# Nanobody substitutions against a Bifidobacterium KTSC domain-containing protein

The surface this nanobody covers is made largely of β-strands, with exposed aromatic and aliphatic side chains, scattered charges and a short adjoining loop. It belongs to a KTSC domain-containing protein from Bifidobacterium, and the sequence used may be just one domain of it.

Target: MSGRYSLPDGIGVPYHVPISDTESDLHIQVGDRFYGFVRESRLFDGRCEYTPLAPVGGYYEPVGDTQYPTLPEALAALADHLGDEDLKHRLEKES

Starting nanobody (VHH): QVQLQESGGGLVQAGGSLRLSCAASGSDYTINSMGWYRQAPGKLRELVAAISSGGTAIYADSVKGRFTISRDNAKNTVYLQMNSLKAEDTAVYYCNAIRVRDNRVYLYWGQGTQVTVSS

Predicted starting complex, target first:
Amino acid sequence: MSGRYSLPDGIGVPYHVPISDTESDLHIQVGDRFYGFVRESRLFDGRCEYTPLAPVGGYYEPVGDTQYPTLPEALAALADHLGDEDLKHRLEKES
Amino acid sequence: QVQLQESGGGLVQAGGSLRLSCAASGSDYTINSMGWYRQAPGKLRELVAAISSGGTAIYADSVKGRFTISRDNAKNTVYLQMNSLKAEDTAVYYCNAIRVRDNRVYLYWGQGTQVTVSS
């Protein structure tokens, strides 16, 4: 039932919020700073793809190469798009 | 423009029940995800439960087994049945909606409804 997910140093919300039967959004937040979402999409063969979504004037859009095979790669792409060195450091520390 | 309106909050004794409702207006389309978050004074807003249009639901560990989320897609309305309420459930409960359209993700919040659980 619970889609609990743990990120390093408390990055993100501990749950994947369901969008559909095969997609969920992971909120990427550290303390009271919100960075965006990573969408997890489950493919027919059981693999997942990850889409980093960054804020753009009242909504969120895919960034970077748009789809990544792993969560760390999608997080790195989100951090690169935002230019946030603190987020990048946290991700490297935990990999 | 989607607007969310919560209702059903109030004062209730510990062990009691409440049912929250949240109706989305201003959209001709089914909302991809609807849910409930809550925030107590001095704390960060936390997820309570969320449900997709297809009926896939998740719950925070603290409410699992006591709260049930459901939705009526035709009315774009989400419900939270809250049973066995405890003092720690006291918070403002916010309705949340996520709409996905043309690779864009839109996030909407309601104004909140107060739930107070007395001992």

Numbering is sequential along each chain. At the start, the binder's CDR1 and CDR2 sit against target P18 to D21, CDR3 runs along target Y59 to P62, and the framework meets target Y15. All structures and binding outcomes here are computational predictions, evaluated in silico rather than measured. Each step makes substitutions in the parent, the best design so far, and is compared with it.

## 1. S33->E

The modelled interface deteriorates sharply with S33->E in CDR1. The serine hydrogen bonds to the backbone of target P18 and packs against target I19. Glutamate keeps neither contact and lies against target V17 as the binder shifts. A long, charged side chain probably cannot replace a small hydrogen bond donor so close to the backbone.

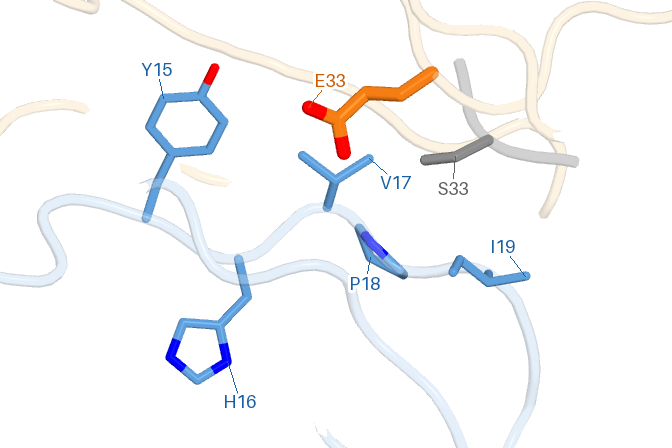
S33->E beside target Y15 to I19, with the old side chain in gray, the new one in orange and target residues in blue. Each close-up shows one of several predicted models, with close polar atoms joined by dashes; only those that persist from model to model count as bonds in the text.

## 2. A50->L and Y106->N

Together, A50->L in CDR2 and Y106->N in CDR3 are strongly disfavored by the calculation. The alanine only grazes target V17 and P18, whereas leucine rests on target Y15 in a shifted pose. Asparagine still contacts target Y59, as the tyrosine does, but binder S33 loses its hold on target P18 and I19. Extra bulk at 50 may displace the binder, though losing the ring at 106 could also matter.

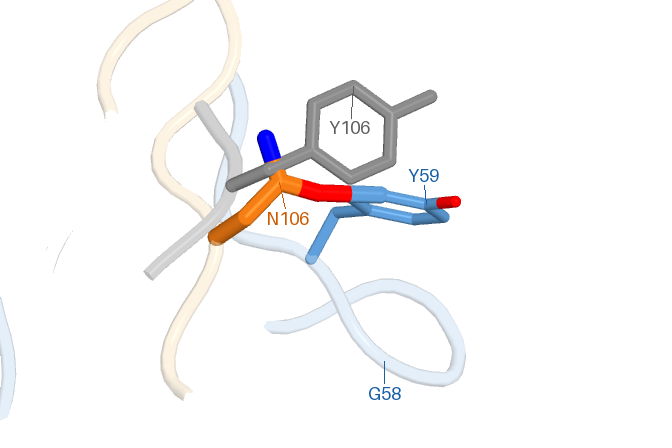
Y106->N with target G58 and Y59.

## 3. N32->V

N32->V in CDR1 ranks far worse. Both side chains pack against target I19, so the local contact does not explain the result. The losses appear in CDR2, where binder S52 leaves target I19 and S20, and binder T56 loses its hydrogen bond to target D21. The branched valine may alter how the loops sit together.

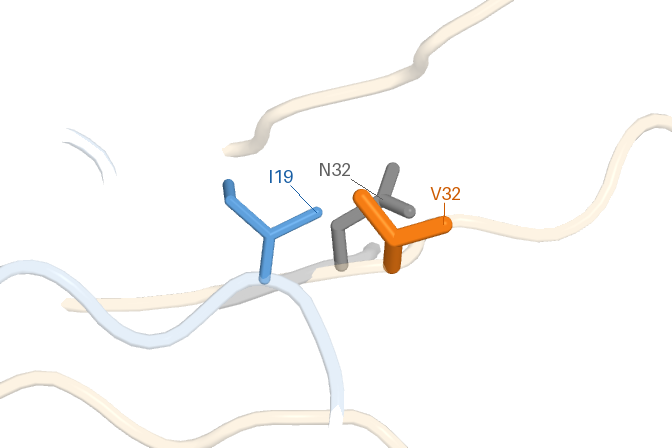
N32->V next to target I19.

## 4. G54->K and L107->G

The variant with G54->K in CDR2 and L107->G in CDR3 underperforms badly in silico. Lysine reaches target D21, which glycine hardly touches, but forms no salt bridge. Removing the leucine gives up hydrophobic packing on target F37. That is a plausible cost, although replacing a loop glycine may also strain CDR2.

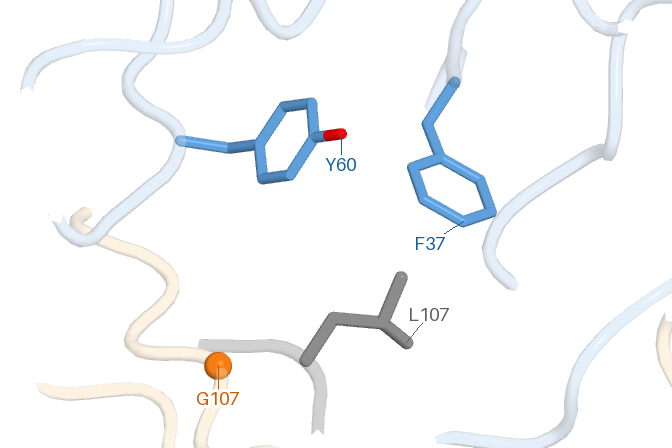
L107->G with target F37 and Y60.

## 5. I58->N and Y59->I

With I58->N and Y59->I in CDR2, the modelled interface improves, and this design becomes the parent. Asparagine keeps the isoleucine's packing on target P18 and adds a hydrogen bond to the backbone of target H16. Binder position 59 goes from marginal contact to none that persists. In the framework, binder Y37 gains a hydrogen bond to target H27, and binder L44 meets target D32. An amide suits exposed strand backbone, making N58 the likelier contributor, but neither substitution is tested alone.

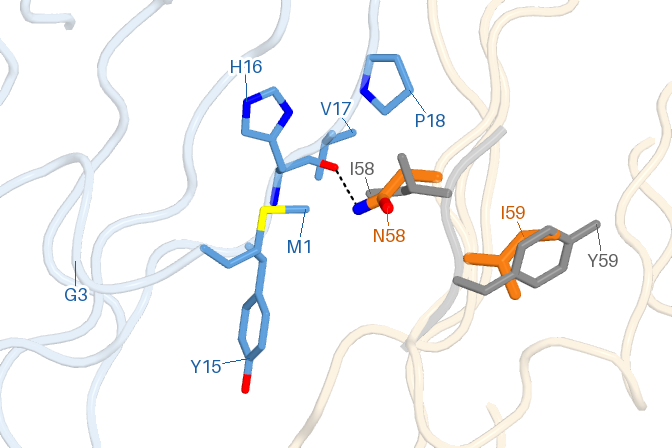
I58->N and Y59->I, with target residues including Y15, H16, V17 and P18.

## 6. I98->A and V105->P

I98->A and V105->P, both in CDR3, rank far worse, and the calculation cannot place the binder with confidence. In the parent, the backbone of binder V105 hydrogen bonds to that of target Y60, while binder I98 lightly touches target V17, I19, D25 and H27. Proline lacks a backbone NH and could disrupt the pairing, and alanine may leave a gap. With no reliable pose, both explanations are tentative.

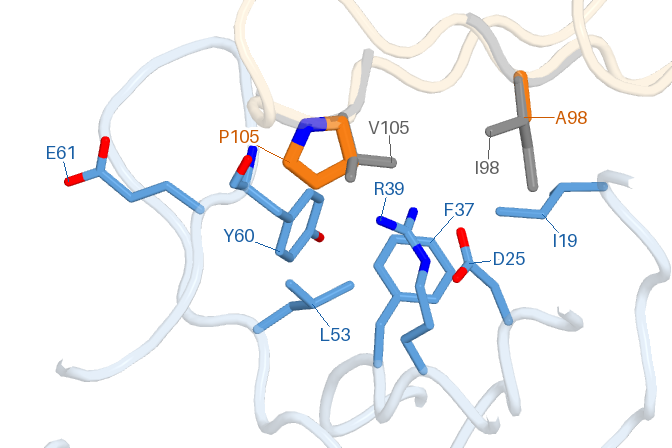
V105->P and I98->A laid onto the parent's pose, with target residues including I19, F37 and Y60.

## 7. Y106->F

Y106->F leaves the ranking essentially unchanged, so the parent stays. Phenylalanine packs on target Y59 as tyrosine does, although neighboring binder R104 loses its hydrogen bond to that residue. The hydroxyl at 106 appears dispensable.

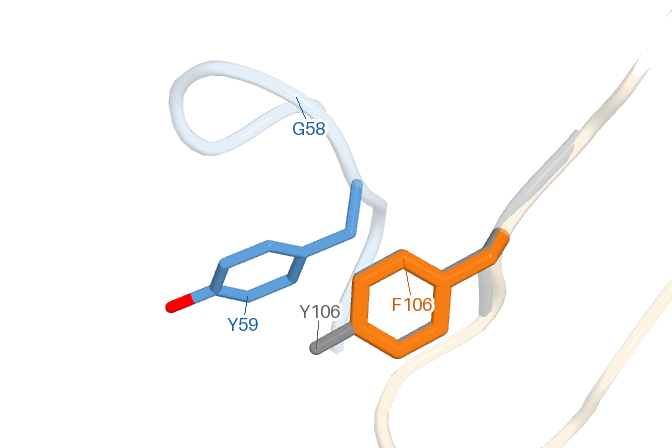
Y106->F beside target G58 and Y59.

## 8. I98->Y and N103->I

The CDR3 pair I98->Y and N103->I is disfavored by the calculation. Tyrosine turns the isoleucine's light contacts into packing on target V17, I19, D25 and F37, while position 103 remains barely engaged near target P62. Meanwhile, binder V105 stops packing on target Y60, and binder L44 leaves target D32. The larger ring may fill its site at the expense of other contacts, though I103 could share the blame.

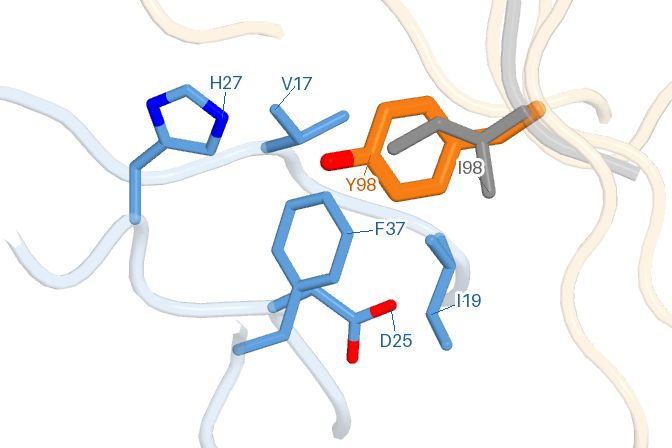
I98->Y among target V17, I19, D25, H27 and F37.

## 9. N103->R

N103->R outperforms the parent in silico and is carried forward. Where asparagine only brushes target Y60 to P62, arginine packs on P62 and forms a salt bridge with target D65. Binder V105 also gains packing on target L53. Arginine probably suits this spot because it can lie along the proline and still reach an acidic group.

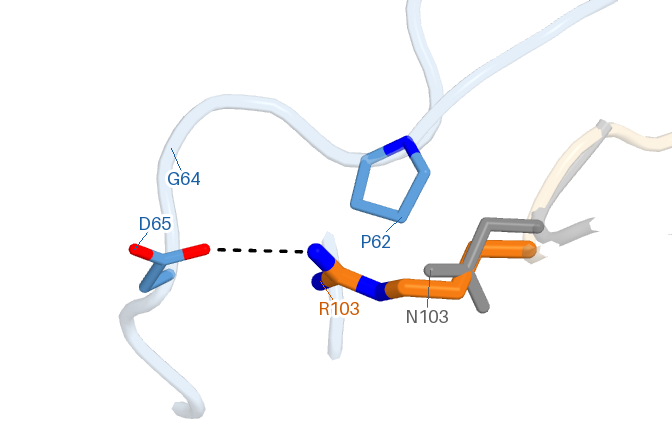
N103->R with target P62, G64 and D65.

## 10. S52->E and T56->D

Combining S52->E and T56->D in CDR2 makes the modelled interface deteriorate severely. The serine fits against target P18, I19 and S20, but glutamate retains only P18. The threonine packs on target P18 and hydrogen bonds to target D21, whereas aspartate makes no lasting contact. The binder shifts, plausibly because both new negative charges would otherwise sit near target D21.

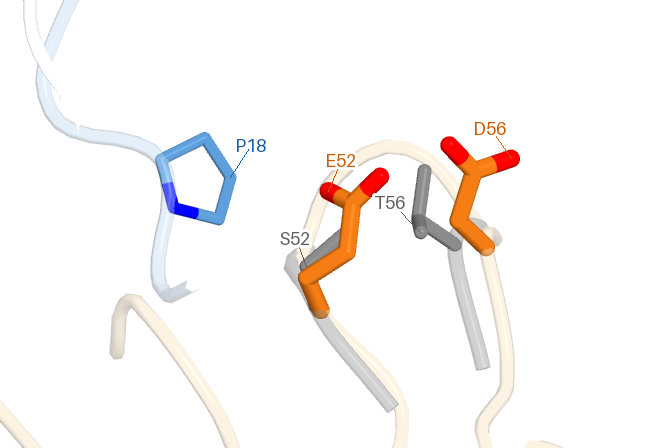
S52->E and T56->D near target P18, with the old binder laid onto the new pose.

## 11. V105->T and Y106->F

V105->T with Y106->F is favored by the calculation, giving a new parent. Threonine is shaped much like valine and keeps the backbone pairing with target Y60, but adds hydrogen bonds to target D25 and R39. Its packing moves from target L53 to F37, while binder F106 stays on target Y59. Binder R103 gives up target D65 and now has a salt bridge with target E23 and a backbone hydrogen bond to target R39.

Since Y106->F alone is neutral in step 7, the gain probably comes from threonine's hydroxyl finding polar partners beside a hydrophobic patch.

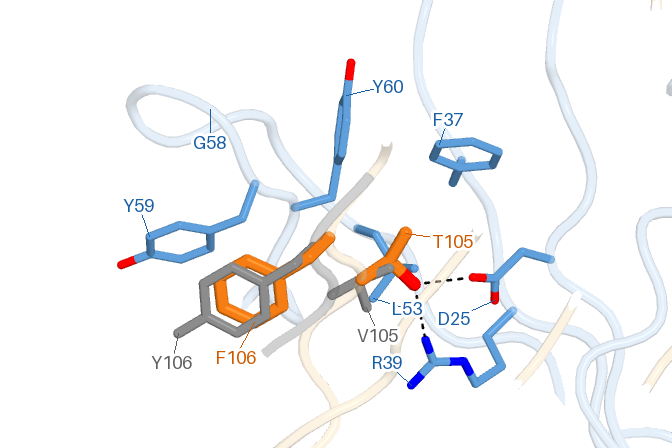
V105->T and Y106->F, with target residues including D25, F37, R39, Y59 and Y60.

## 12. S52->W and L107->A

S52->W with L107->A ranks much worse. Tryptophan touches target P18, S20 and D21 but loses the serine's contact with I19, and binder S33 comes off that residue too. Alanine scarcely reaches target F37, where leucine packs on both F37 and Y60. Crowding in CDR2 and a hollow beside CDR3 could each account for the drop.

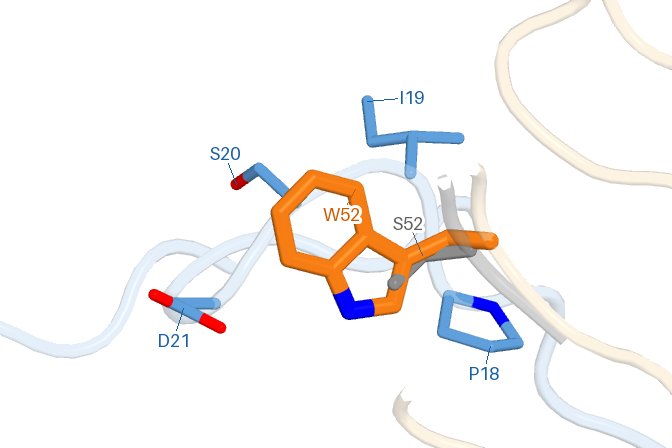
S52->W against target P18 to D21.

## 13. S52->D

On its own, S52->D underperforms by a wide margin in silico. Aspartate keeps target P18 but loses I19 and S20, the pose shifts, and binder S33 loses its backbone hydrogen bond. This resembles step 10, now with binder T56 unchanged. Taken with the glutamate and tryptophan variants, it suggests that position 52 needs a small, neutral side chain.

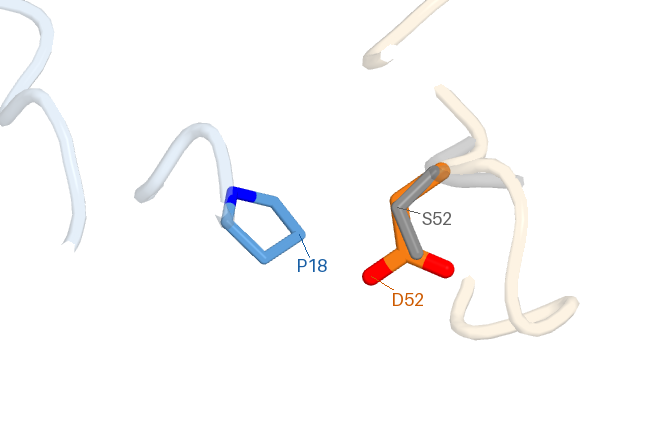
S52->D near target P18, with the old binder laid onto the new pose.

## 14. I98->R and F106->L

The modelled interface deteriorates with I98->R and F106->L. Arginine keeps the isoleucine's packing on target V17 and F37, reaches I19 and forms a salt bridge with D25. Leucine still contacts target Y59. However, binder Y37 and L44 lose target H27 and D32, respectively. As in step 8, a larger residue at 98 gains contacts while framework contact is lost, though the missing ring at 106 may contribute.

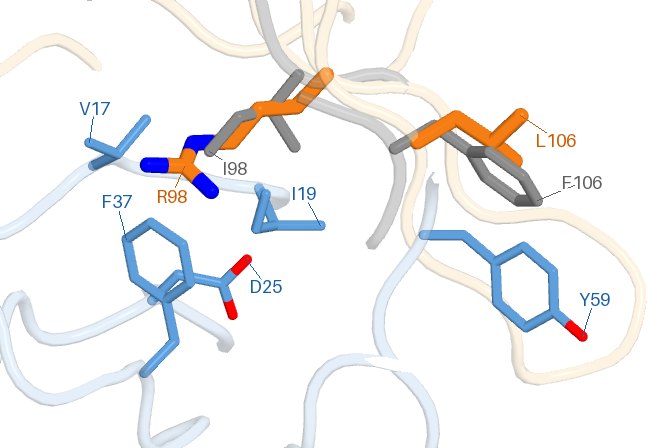
I98->R and F106->L with target V17, I19, D25, F37 and Y59.

## 15. S33->D

S33->D is heavily disfavored by the calculation. Like glutamate in step 1, aspartate ends up on target V17 in a shifted pose, without the serine's contacts to target P18 and I19. Shortening the acid does not help, which suggests that charge or the missing hydroxyl matters more than length alone.

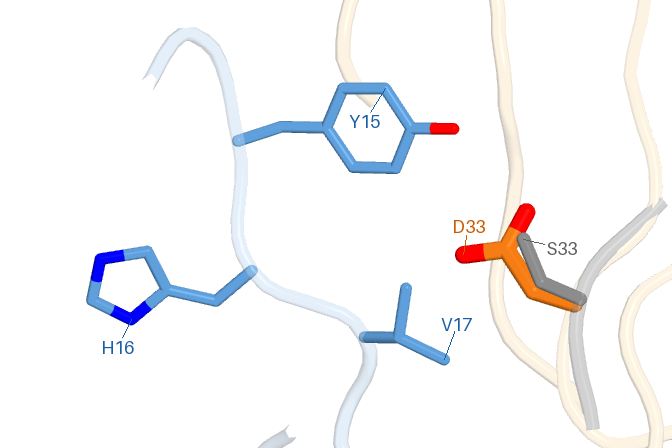
S33->D near target Y15, H16 and V17, with the old binder laid onto the new pose.

## 16. R103->W and F106->I

R103->W with F106->I underperforms in silico. The arginine, despite lying near the like charge of target R39, packs on target P62 and pairs with target E23. Tryptophan makes only glancing contact with target Y60 to P62, and the backbone hydrogen bond to R39 goes too. Isoleucine at 106 still touches target Y59. The lost arginine contacts are a likely cause, although the two substitutions are not separated.

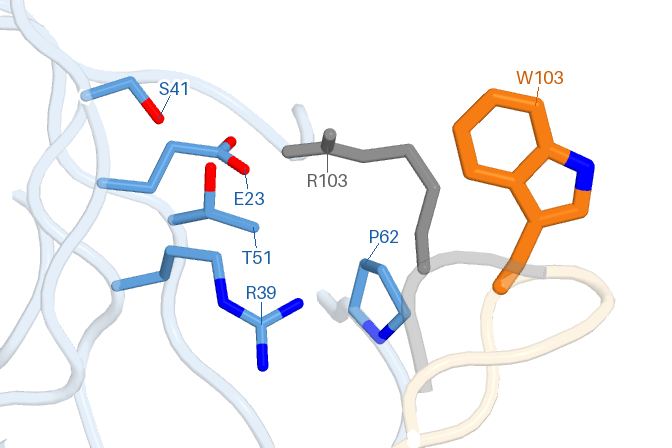
R103->W with target E23, R39, S41, T51 and P62.

## 17. I51->F and R104->Y

I51->F in CDR2 with R104->Y in CDR3 ranks far below the parent. Position 51 hardly touches target P18 before and has no stable contact afterwards. Tyrosine preserves the arginine's packing on target Y59 and E61 but cannot form its salt bridge with E61. The pose shifts and binder S33 loses its contacts. The missing charge pair may be responsible, or the phenylalanine may distort CDR2 from within.

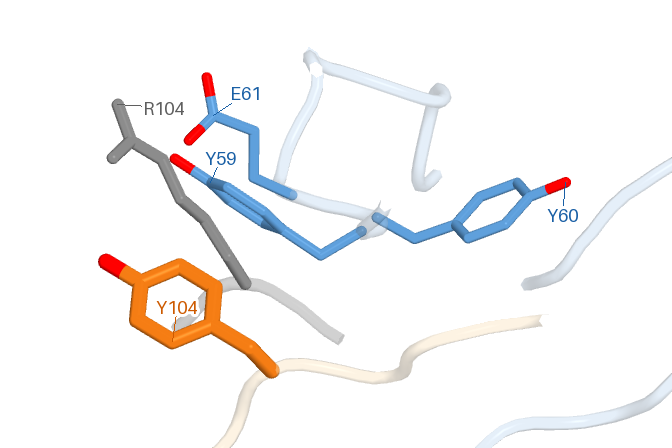
R104->Y beside target Y59, Y60 and E61.

## 18. D28->T and T105->V

D28->T in CDR1, combined with the reversion T105->V, ranks worse. Neither residue at 28 makes sustained contact with the target. Valine retains the backbone pairing with target Y60 but loses the hydrogen bonds to target D25 and R39, along with packing on F37 and Y60. This supports the reading of step 11 that the hydroxyl matters, although an indirect effect from position 28 remains possible.

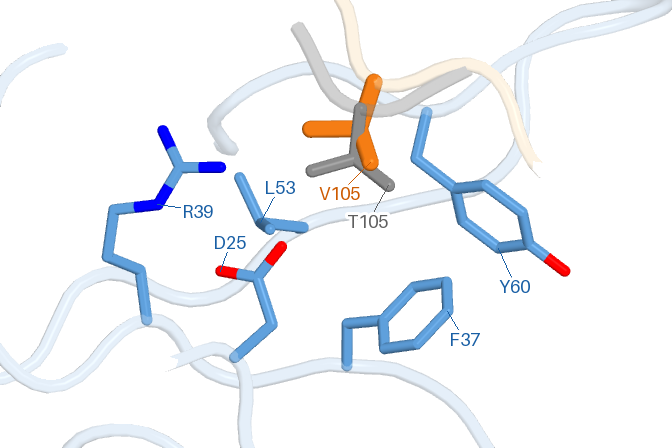
T105->V among target D25, F37, R39, L53 and Y60.

## 19. A57->T

A57->T in CDR2 ranks about level with the parent and is not kept. Both residues only skim target P18, so threonine adds no real contact, and binder S52 loses its packing on target S20. The position seems peripheral enough to tolerate this small change.

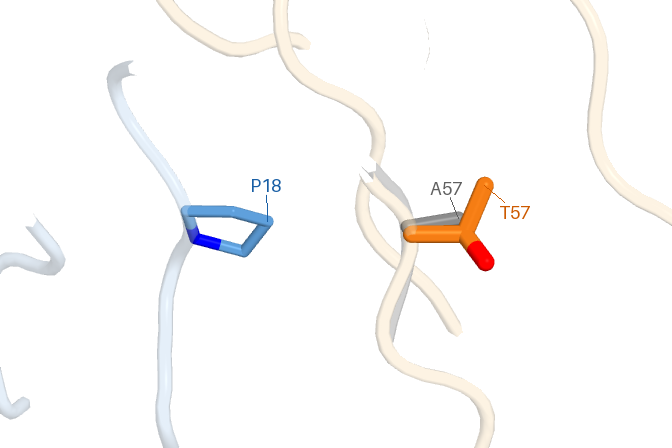
A57->T near target P18.

## The resulting design and what the target wants

The best design overall comes from step 11 and carries I58->N, Y59->I, N103->R, V105->T and Y106->F. It ranks far better than the starting nanobody, and its interface is predicted with confidence.

Final nanobody: QVQLQESGGGLVQAGGSLRLSCAASGSDYTINSMGWYRQAPGKLRELVAAISSGGTANIADSVKGRFTISRDNAKNTVYLQMNSLKAEDTAVYYCNAIRVRDRRTFLYWGQGTQVTVSS

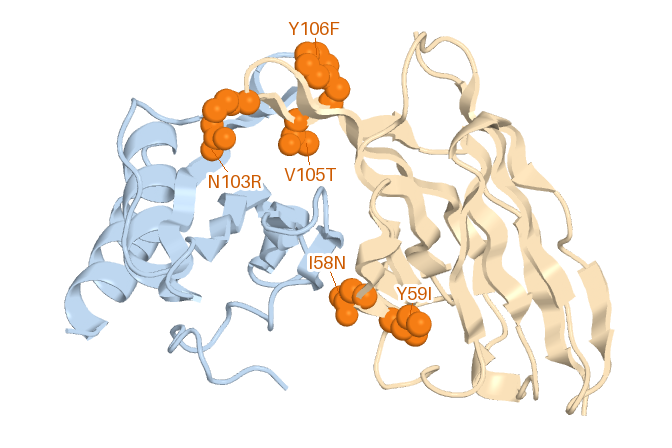
The whole final complex, with the target in pale blue, the binder in pale orange and side chains that differ from the start as orange spheres.

Around target H16 to D21, the predictions favor compact, neutral, polar side chains. Binder S33 and N58 hydrogen bond to the target backbone, S52 fits against the loop, T56 hydrogen bonds to target D21, and N32 is preferred over valine. Avoid acids at binder 33 and 52, which displace the modelled pose, and be wary of bulk at 50 and 52.

Along CDR3, the predictions favor arginines at binder 103 and 104, facing target E23 and E61. Binder 105 does best as threonine, which pairs with the backbone of target Y60 while reaching D25 and R39, and proline there is a risk. Tyrosine or phenylalanine serves at 106 against target Y59, and the medium-sized hydrophobic I98 and L107 cover target F37. The evidence for 98, 104 and 107, and against non-aromatic residues at 106, comes only from paired substitutions.

Finally, the calculation gives no reliable reward for extra local contacts. Variants that gain them while loosening the hold on target P18 and I19, or the framework's contacts with target H27 and D32, tend to rank worse.